# Antibody Fv variants modelled against a HutD-family protein

The target was a HutD-family protein from Sphingomonadaceae.

Target sequence: MSVVRVIRHSDCPEIAWKNGGGTTREIAVFPPGAGIDDFLWRLSMARVETAGPFSAFGGVNRVLTVLEGKLELRGRDFATELDGDSLPFAFDGGADVTGSPLHGPVLDLNAMARRSQYDIEVRRVGTGDTVICKGTTLLFALARQAVGDVVLDYRDCAEIDAPIAATGGALSIYATPRQAG

Starting Fv, numbered sequentially along each chain: VH: DVQLQESGPSLVKPSQTLSLTCSVTGDSITYFSWSWIRKFPGNRLEYMGYVSYTGGTYYNPSLKSRISITRDTSKNQYYLDLNSVTTEDTATYYCANGSSAYWGQGTLVTVSA VL: DIVLTQSPATLSVTPGNSVSLSCRASQSVLQVLHWYQQKSHESPRLLIKYTSELESGIPSRFRGRGRGTRFRLSINSVETEDFGMYFCQQMSDEPFTFGGGTKLEIK

Folding the sequences together gives this model.
Amino acid sequence: MSVVRVIRHSDCPEIAWKNGGGTTREIAVFPPGAGIDDFLWRLSMARVETAGPFSAFGGVNRVLTVLEGKLELRGRDFATELDGDSLPFAFDGGADVTGSPLHGPVLDLNAMARRSQYDIEVRRVGTGDTVICKGTTLLFALARQAVGDVVLDYRDCAEIDAPIAATGGALSIYATPRQAG
Amino acid sequence: DVQLQESGPSLVKPSQTLSLTCSVTGDSITYFSWSWIRKFPGNRLEYMGYVSYTGGTYYNPSLKSRISITRDTSKNQYYLDLNSVTTEDTATYYCANGSSAYWGQGTLVTVSA
Amino acid sequence: DIVLTQSPATLSVTPGNSVSLSCRASQSVLQVLHWYQQKSHESPRLLIKYTSELESGIPSRFRGRGRGTRFRLSINSVETEDFGMYFCQQMSDEPFTFGGGTKLEIK
Repeated sequence: MSVVRVIRHSDCPEIAWKNGGGTTREIAVFPPGAGIDDFLWRLSMARVETAGPFSAFGGVNRVLTVLEGKLELRGRDFATELDGDSLPFAFDGGADVTGSPLHGPVLDLNAMARRSQYDIEVRRVGTGDTVICKGTTLLFALARQAVGDVVLDYRDCAEIDAPIAATGGALSIYATPRQAG
Repeated sequence: DVQLQESGPSLVKPSQTLSLTCSVTGDSITYFSWSWIRKFPGNRLEYMGYVSYTGGTYYNPSLKSRISITRDTSKNQYYLDLNSVTTEDTATYYCANGSSAYWGQGTLVTVSA
Repeated sequence: DIVLTQSPATLSVTPGNSVSLSCRASQSVLQVLHWYQQKSHESPRLLIKYTSELESGIPSRFRGRGRGTRFRLSINSVETEDFGMYFCQQMSDEPFTFGGGTKLEIK
């Protein structure tokens, strides 16, 4: 079986931010039970409703992918606008970064990893593409599609342990342990 | 600075429910995971379970259906209930945050007739 | 359940000397292995997380290393304040488990 587990977006509780500017749904975290201050890697969805600073995560690499809406990201050395057609955007999770929704609320996917222990990568996947497996491999559905014997709806996620041909648009997320030097 | 403090009875009779409270100061419990750990006589530690920031729970299977961990974010407290205790549940009980960087002082609970 | 076996059970050392404490897992826990110190009448104190990451405020004479099933905690130039119990813990797989501990005592 290529699907190890399925994570339905409706089963991921939506947690409001302290500042009230949005919400987060945690999709997956490692190790089990890890919090936002001690995860090795984490996948989450955020709904950004108002402009404001992102939480800083020291020692963490972050990849943000916009799913809905248009988001301006501004850091010390960059400014960019991202929408649902943009490539995943990698940045230092510990940097001071401000996110500004430009045309109403933004929904984005965040893949994060403690850089001392894990590499994190997000790729866009189209119908017919082969989704490889490396490390922990998750497939996030951008539209309703079949993955092995299960059906994912938009924003549902599956962990896979064997290569699979994509049947719809998706994001593949790879969390790979760093080798000891 | 985050501080945790256990409170509750120091003596519980067999077959009763052991109920403990962890009071947290210095940060809101809403956004973090919180755990209970106990230390038996003889220096054996047991991880009992946690309540996550999403409200989900994990319980050590060794405690089966006897354990419940809950929280009250309005009081900034979380709780341990351990049902049907026996003398083998005599231990020092600690609350700790999910990363175990912060621990309460511990409270000795003796289960005795 | 993953069993963590700590050795030795008791380690006597003269202050100023260096020691190494062992923790062995019954199956791989990757790098998800933590070390704690507990002195008499105190709560456990996290020393090292994820095998080798020194917790804030812990002296640099503490070092962790290992991988998979074999882990060590080293204390370079033991100080009198270091005597007490040391525990390893895995948090790779539920149920999370602790080792039986090593008592570090003055020789």

All structures and outcomes were computed predictions, and none was measured experimentally.

## Heavy p.Thr54Asp + heavy p.Ser99Arg

In the starting design, which was the first baseline, heavy Thr54 rested against target Pro13 and heavy Ser99 against target Asp38. Predicted binding was greatly reduced. The variant could not be placed reliably, so no contacts explained the loss, and neither mutation could be singled out.

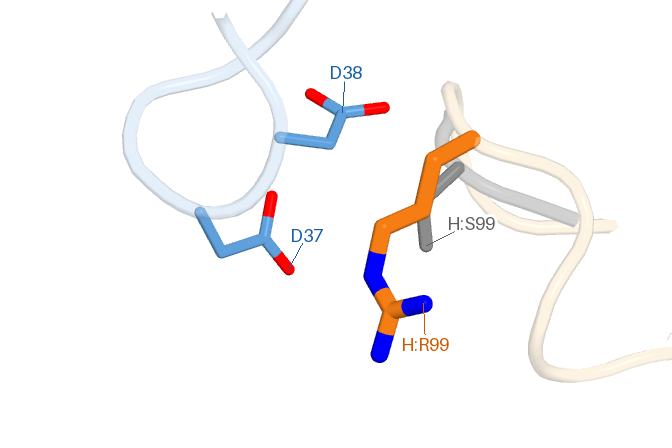
Heavy p.Ser99Arg overlaid on the baseline pose near target Asp37 and Asp38, with the old side chain gray, the new one orange and target residues blue. Only one of the repeated predictions is pictured each time, with dashes for its possible hydrogen bonds; a bond that most other predictions lack is treated as absent in the text.

## Heavy p.Phe32Tyr + light p.Gln31Met

Heavy Phe32 lay against target Ile36, while light Gln31 grazed target Gln117 and Arg178. The pair improved predicted binding and became the baseline. Heavy Tyr32 only brushed Ile36, but light Met31 packed against target Tyr118, and light Tyr50 gained contact with target Arg114. Flexible, nonpolar methionine plausibly suited the aromatic ring, although neither mutation was tried alone.

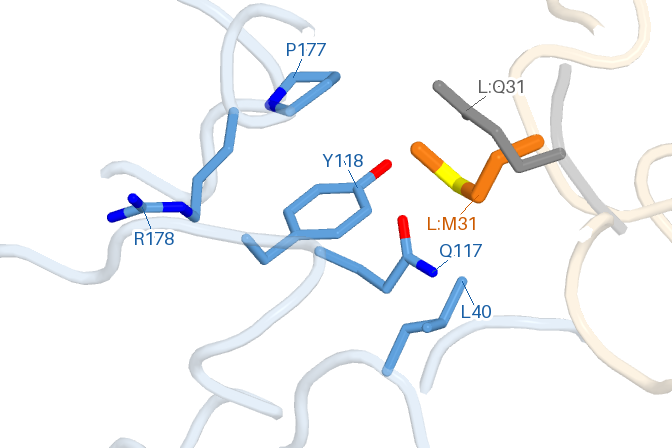
Light p.Gln31Met with target Leu40, Gln117, Tyr118, Pro177 and Arg178.

## Light p.Tyr50His

Light Tyr50, in CDR-L2, contacted target Pro31, Leu40 and Arg114 and made hydrogen bonds involving backbone atoms with target Asp38 and Gln117. With histidine, the modelled interaction became much weaker. No dependable pose emerged; the smaller, more polar ring probably could not span the same partners.

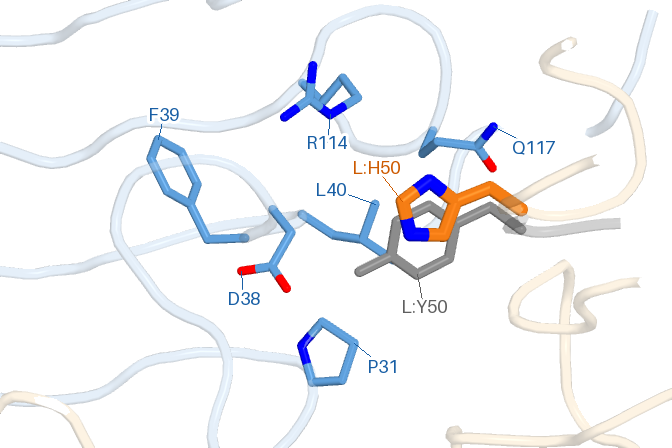
Light p.Tyr50His among target Pro31, Asp38, Leu40, Arg114 and Gln117.

## Heavy p.Thr54Gly

This mutation removed the CDR-H2 side chain that met target Pro13. It was predicted to be severely damaging, leaving the binding orientation uncertain. Glycine may have sacrificed packing and loosened the loop. Like the earlier aspartate, it lacked threonine's methyl group.

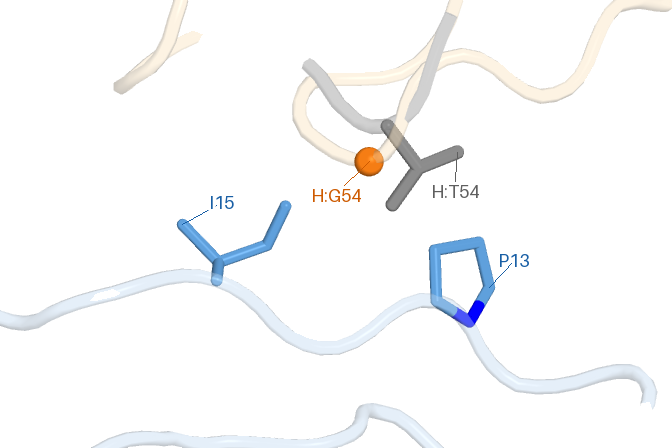
Heavy p.Thr54Gly beside target Pro13 and Ile15.

## Light p.Met31Leu

Leucine replaced the CDR-L1 methionine lying against target Tyr118. The variant came out far behind in the prediction and had no trustworthy pose. Because both residues are hydrophobic, methionine's longer, unbranched shape seemed to matter.

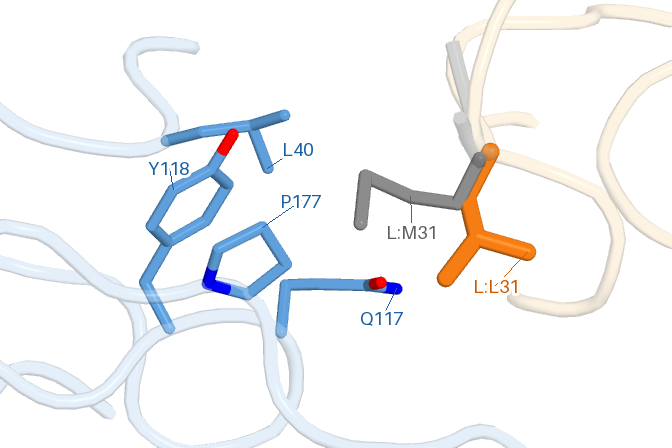
Light p.Met31Leu with target Leu40, Gln117, Tyr118 and Pro177.

## Light p.Ser92Tyr

Light Ser92, in CDR-L3, made marginal contact with target Phe30 and Pro32. Predicted binding was much weaker with tyrosine. The complex was too uncertain to show why this baseline accommodated the larger residue poorly.

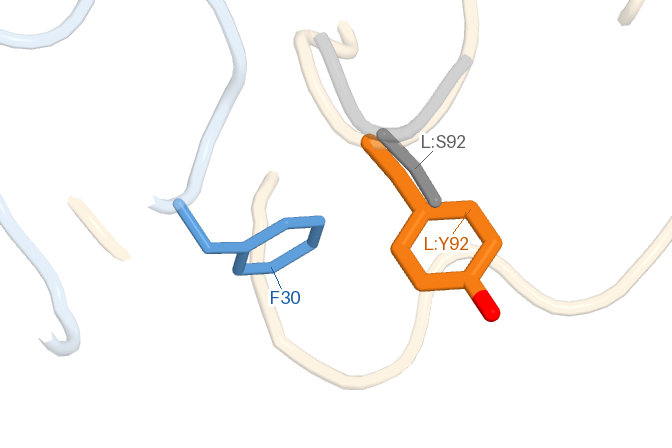
Light p.Ser92Tyr near target Phe30.

## Heavy p.Gly98Asn

Heavy Gly98, in CDR-H3, scarcely reached target Asp38. Asparagine was predicted to be advantageous and joined the baseline. It hydrogen-bonded to the backbone of target Gly33, while heavy Ser99 gained a hydrogen bond to target Asp37. Light Lys49, a framework residue, exchanged its proximity to the like-charged target Arg114 for a salt bridge with Asp38. The new amide may have anchored the target loop so that its acidic residues found better partners.

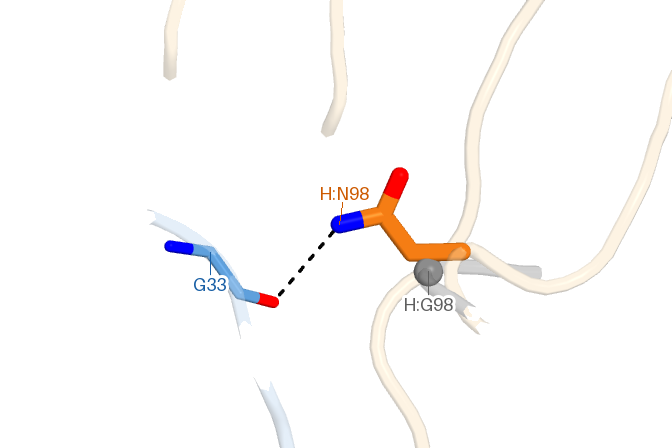
Heavy p.Gly98Asn beside target Gly33.

## Light p.Met91Leu

In CDR-L3, light Met91 skimmed target Pro31 and Pro32. The mutation sharply reduced predicted binding. Leucine kept those faint contacts, and heavy Ser33 gained a hydrogen bond to the target Gly33 backbone. However, heavy Tyr53, Thr54 and Ser99 lost interactions with target Ile36, Pro13 and Asp37, respectively, and light Lys49 again approached target Arg114. Branching may have shifted how the two chains sat on the target.

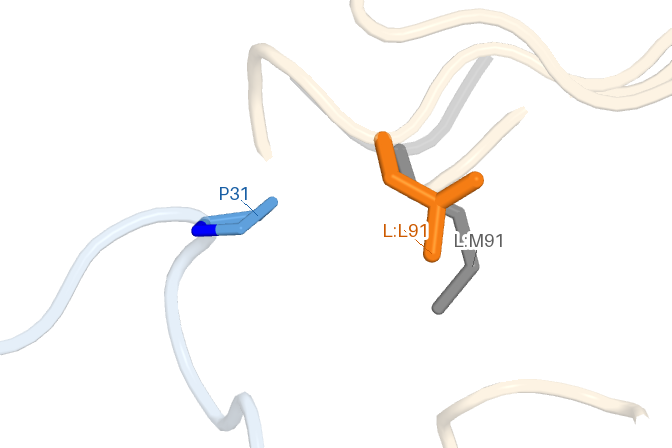
Light p.Met91Leu near target Pro31.

## Light p.Leu30Glu + light p.Ser92Tyr

Light Leu30 leaned on target Phe30, and light Ser92 just reached target Phe30 and Pro32. Predicted binding was essentially unchanged, so the baseline stayed. Light Glu30 hydrogen-bonded to target Tyr118 and light Tyr92 took over the packing against Phe30, while heavy Tyr53 lost contact with target Ile36. Gains and losses apparently balanced.

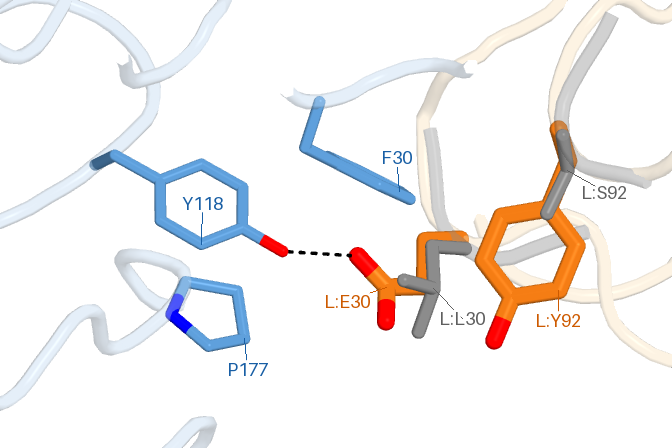
Light p.Leu30Glu + light p.Ser92Tyr with target Phe30, Tyr118 and Pro177.

## Heavy p.Ser33Arg + heavy p.Ser99Lys

Heavy Ser33, in CDR-H1, grazed target Gly33; heavy Ser99 hydrogen-bonded to target Asp37 and contacted target Asp38. The modelled interaction weakened greatly. Heavy Arg33 formed a salt bridge with Asp38 and a hydrogen bond to the target Pro32 backbone, and heavy Lys99 stayed against Asp38. Yet the Asp37 bond disappeared, as did the heavy Asn98 bond to Gly33 and light Met31 packing against target Tyr118. Added charge pairing seemingly could not offset the disturbance from two long side chains.

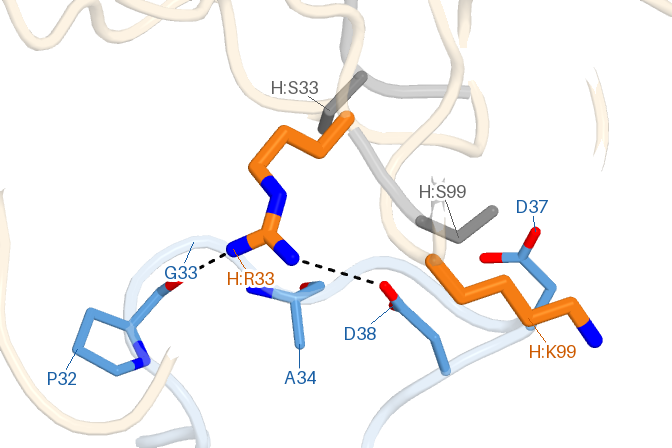
Heavy p.Ser33Arg + heavy p.Ser99Lys with target Pro32, Gly33, Ala34, Asp37 and Asp38.

## Heavy p.Ser99Arg + light p.Leu30Met

Heavy Ser99 engaged target Asp37 and Asp38, and light Leu30 met target Phe30. This variant came out behind in the prediction. Both replacements preserved packing, but the Asp37 hydrogen bond was lost, and light Lys49 left Asp38 for the vicinity of target Arg114. Heavy Arg99 may have competed with that lysine, although its effect was not isolated.

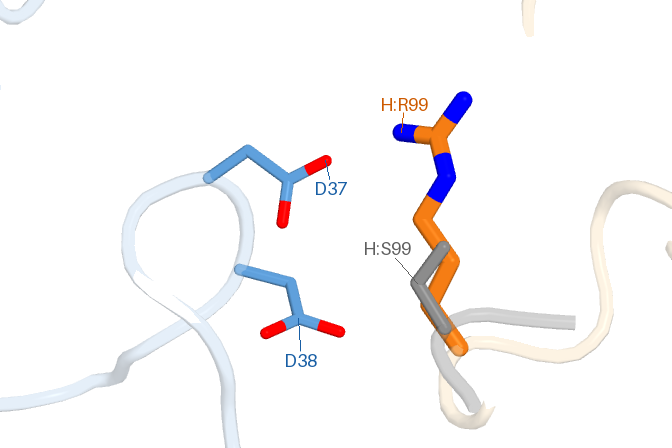
Heavy p.Ser99Arg beside target Asp37 and Asp38.

## Heavy p.Gly56Ile + light p.Ser92Tyr

Heavy Gly56, in CDR-H2, had no consistent target partner, and light Ser92 bordered target Phe30 and Pro32. The pair was predicted to be tolerated, with little net change, and was not retained. Heavy Ile56 brushed target Pro13. Light Tyr92 replaced light Leu30 against Phe30, and heavy Tyr32 lost contact with target Asp37. Both variants tolerating light Tyr92 carried heavy Asn98 and a second new mutation, so either could explain the contrast with its first test.

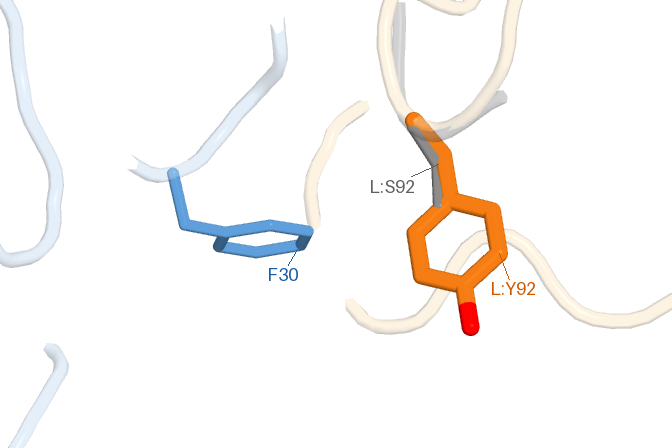
Light p.Ser92Tyr beside target Phe30.

## Heavy p.Tyr53Thr + heavy p.Ser99Asp

Heavy Tyr53 hydrogen-bonded to target Glu26 and Arg42 and lay against target Ile36; heavy Ser99 faced target Asp37 and Asp38. Predicted binding fell steeply, and no reliable complex was obtained. Threonine was probably too short to replace tyrosine, and aspartate may have repelled the acidic loop, but their contributions could not be separated.

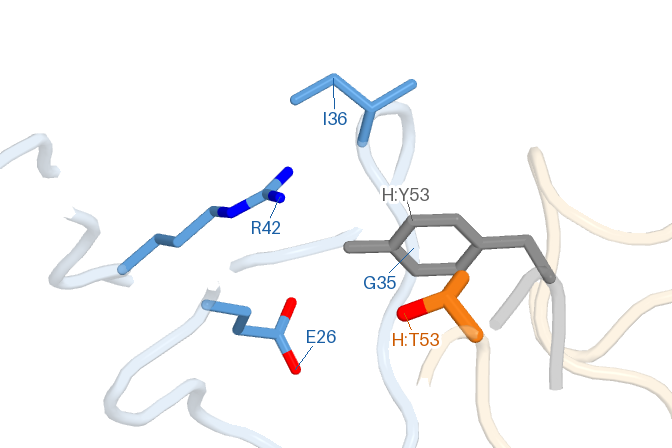
Heavy p.Tyr53Thr with target Glu26, Gly35, Ile36 and Arg42.

## Heavy p.Tyr32Gly + light p.Ser52Trp

Heavy Tyr32 rested on target Asp37, while light Ser52 made slight contact with target Gln117. Predicted binding was weaker. Light Trp52 packed against target Gln117 and Ala180, but heavy Gly32 made no stable contact, heavy Ser99 lost its Asp37 bond, and light Lys49 lost its salt bridge with target Asp38. The tyrosine ring may have supported that polar network.

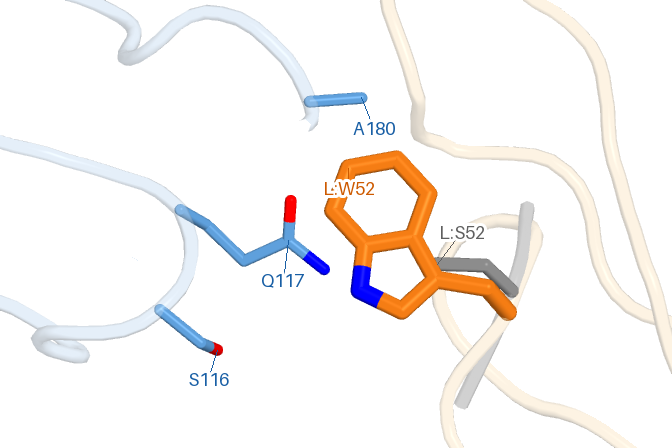
Light p.Ser52Trp with target Ser116, Gln117 and Ala180.

## Heavy p.Phe32Tyr + heavy p.Gly98Asn + light p.Gln31Met

The best design carried these three mutations. Its interface was confidently modelled, and its predicted binding was much stronger than that of the starting Fv.

Final sequence: VH: DVQLQESGPSLVKPSQTLSLTCSVTGDSITYYSWSWIRKFPGNRLEYMGYVSYTGGTYYNPSLKSRISITRDTSKNQYYLDLNSVTTEDTATYYCANNSSAYWGQGTLVTVSA VL: DIVLTQSPATLSVTPGNSVSLSCRASQSVLMVLHWYQQKSHESPRLLIKYTSELESGIPSRFRGRGRGTRFRLSINSVETEDFGMYFCQQMSDEPFTFGGGTKLEIK

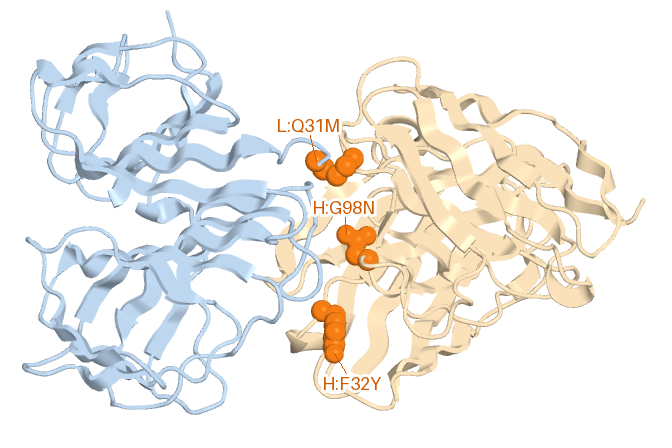
The final complex, with the target pale blue, the binder pale orange and the mutated side chains as orange spheres.

The predictions favored gripping the target loop from Phe30 to Asp38 with compact polar residues at heavy Asn98 and Ser99, supported by heavy Tyr32 and the positive light Lys49. They also favored keeping tyrosines that both packed and hydrogen-bonded at light 50 and heavy 53, threonine at heavy 54, and unbranched methionines at light 31 and 91. Light Val32 and Phe96 covered the loop's nonpolar beginning and light Glu53 paired with target Arg114, although none of these three was varied.

The predictions disfavored shrinking the contacting tyrosines, replacing either methionine with leucine, and every combination that placed a charge at heavy 99. Around this acidic loop, well-placed hydrogen bonds appeared to serve better than additional positive charge.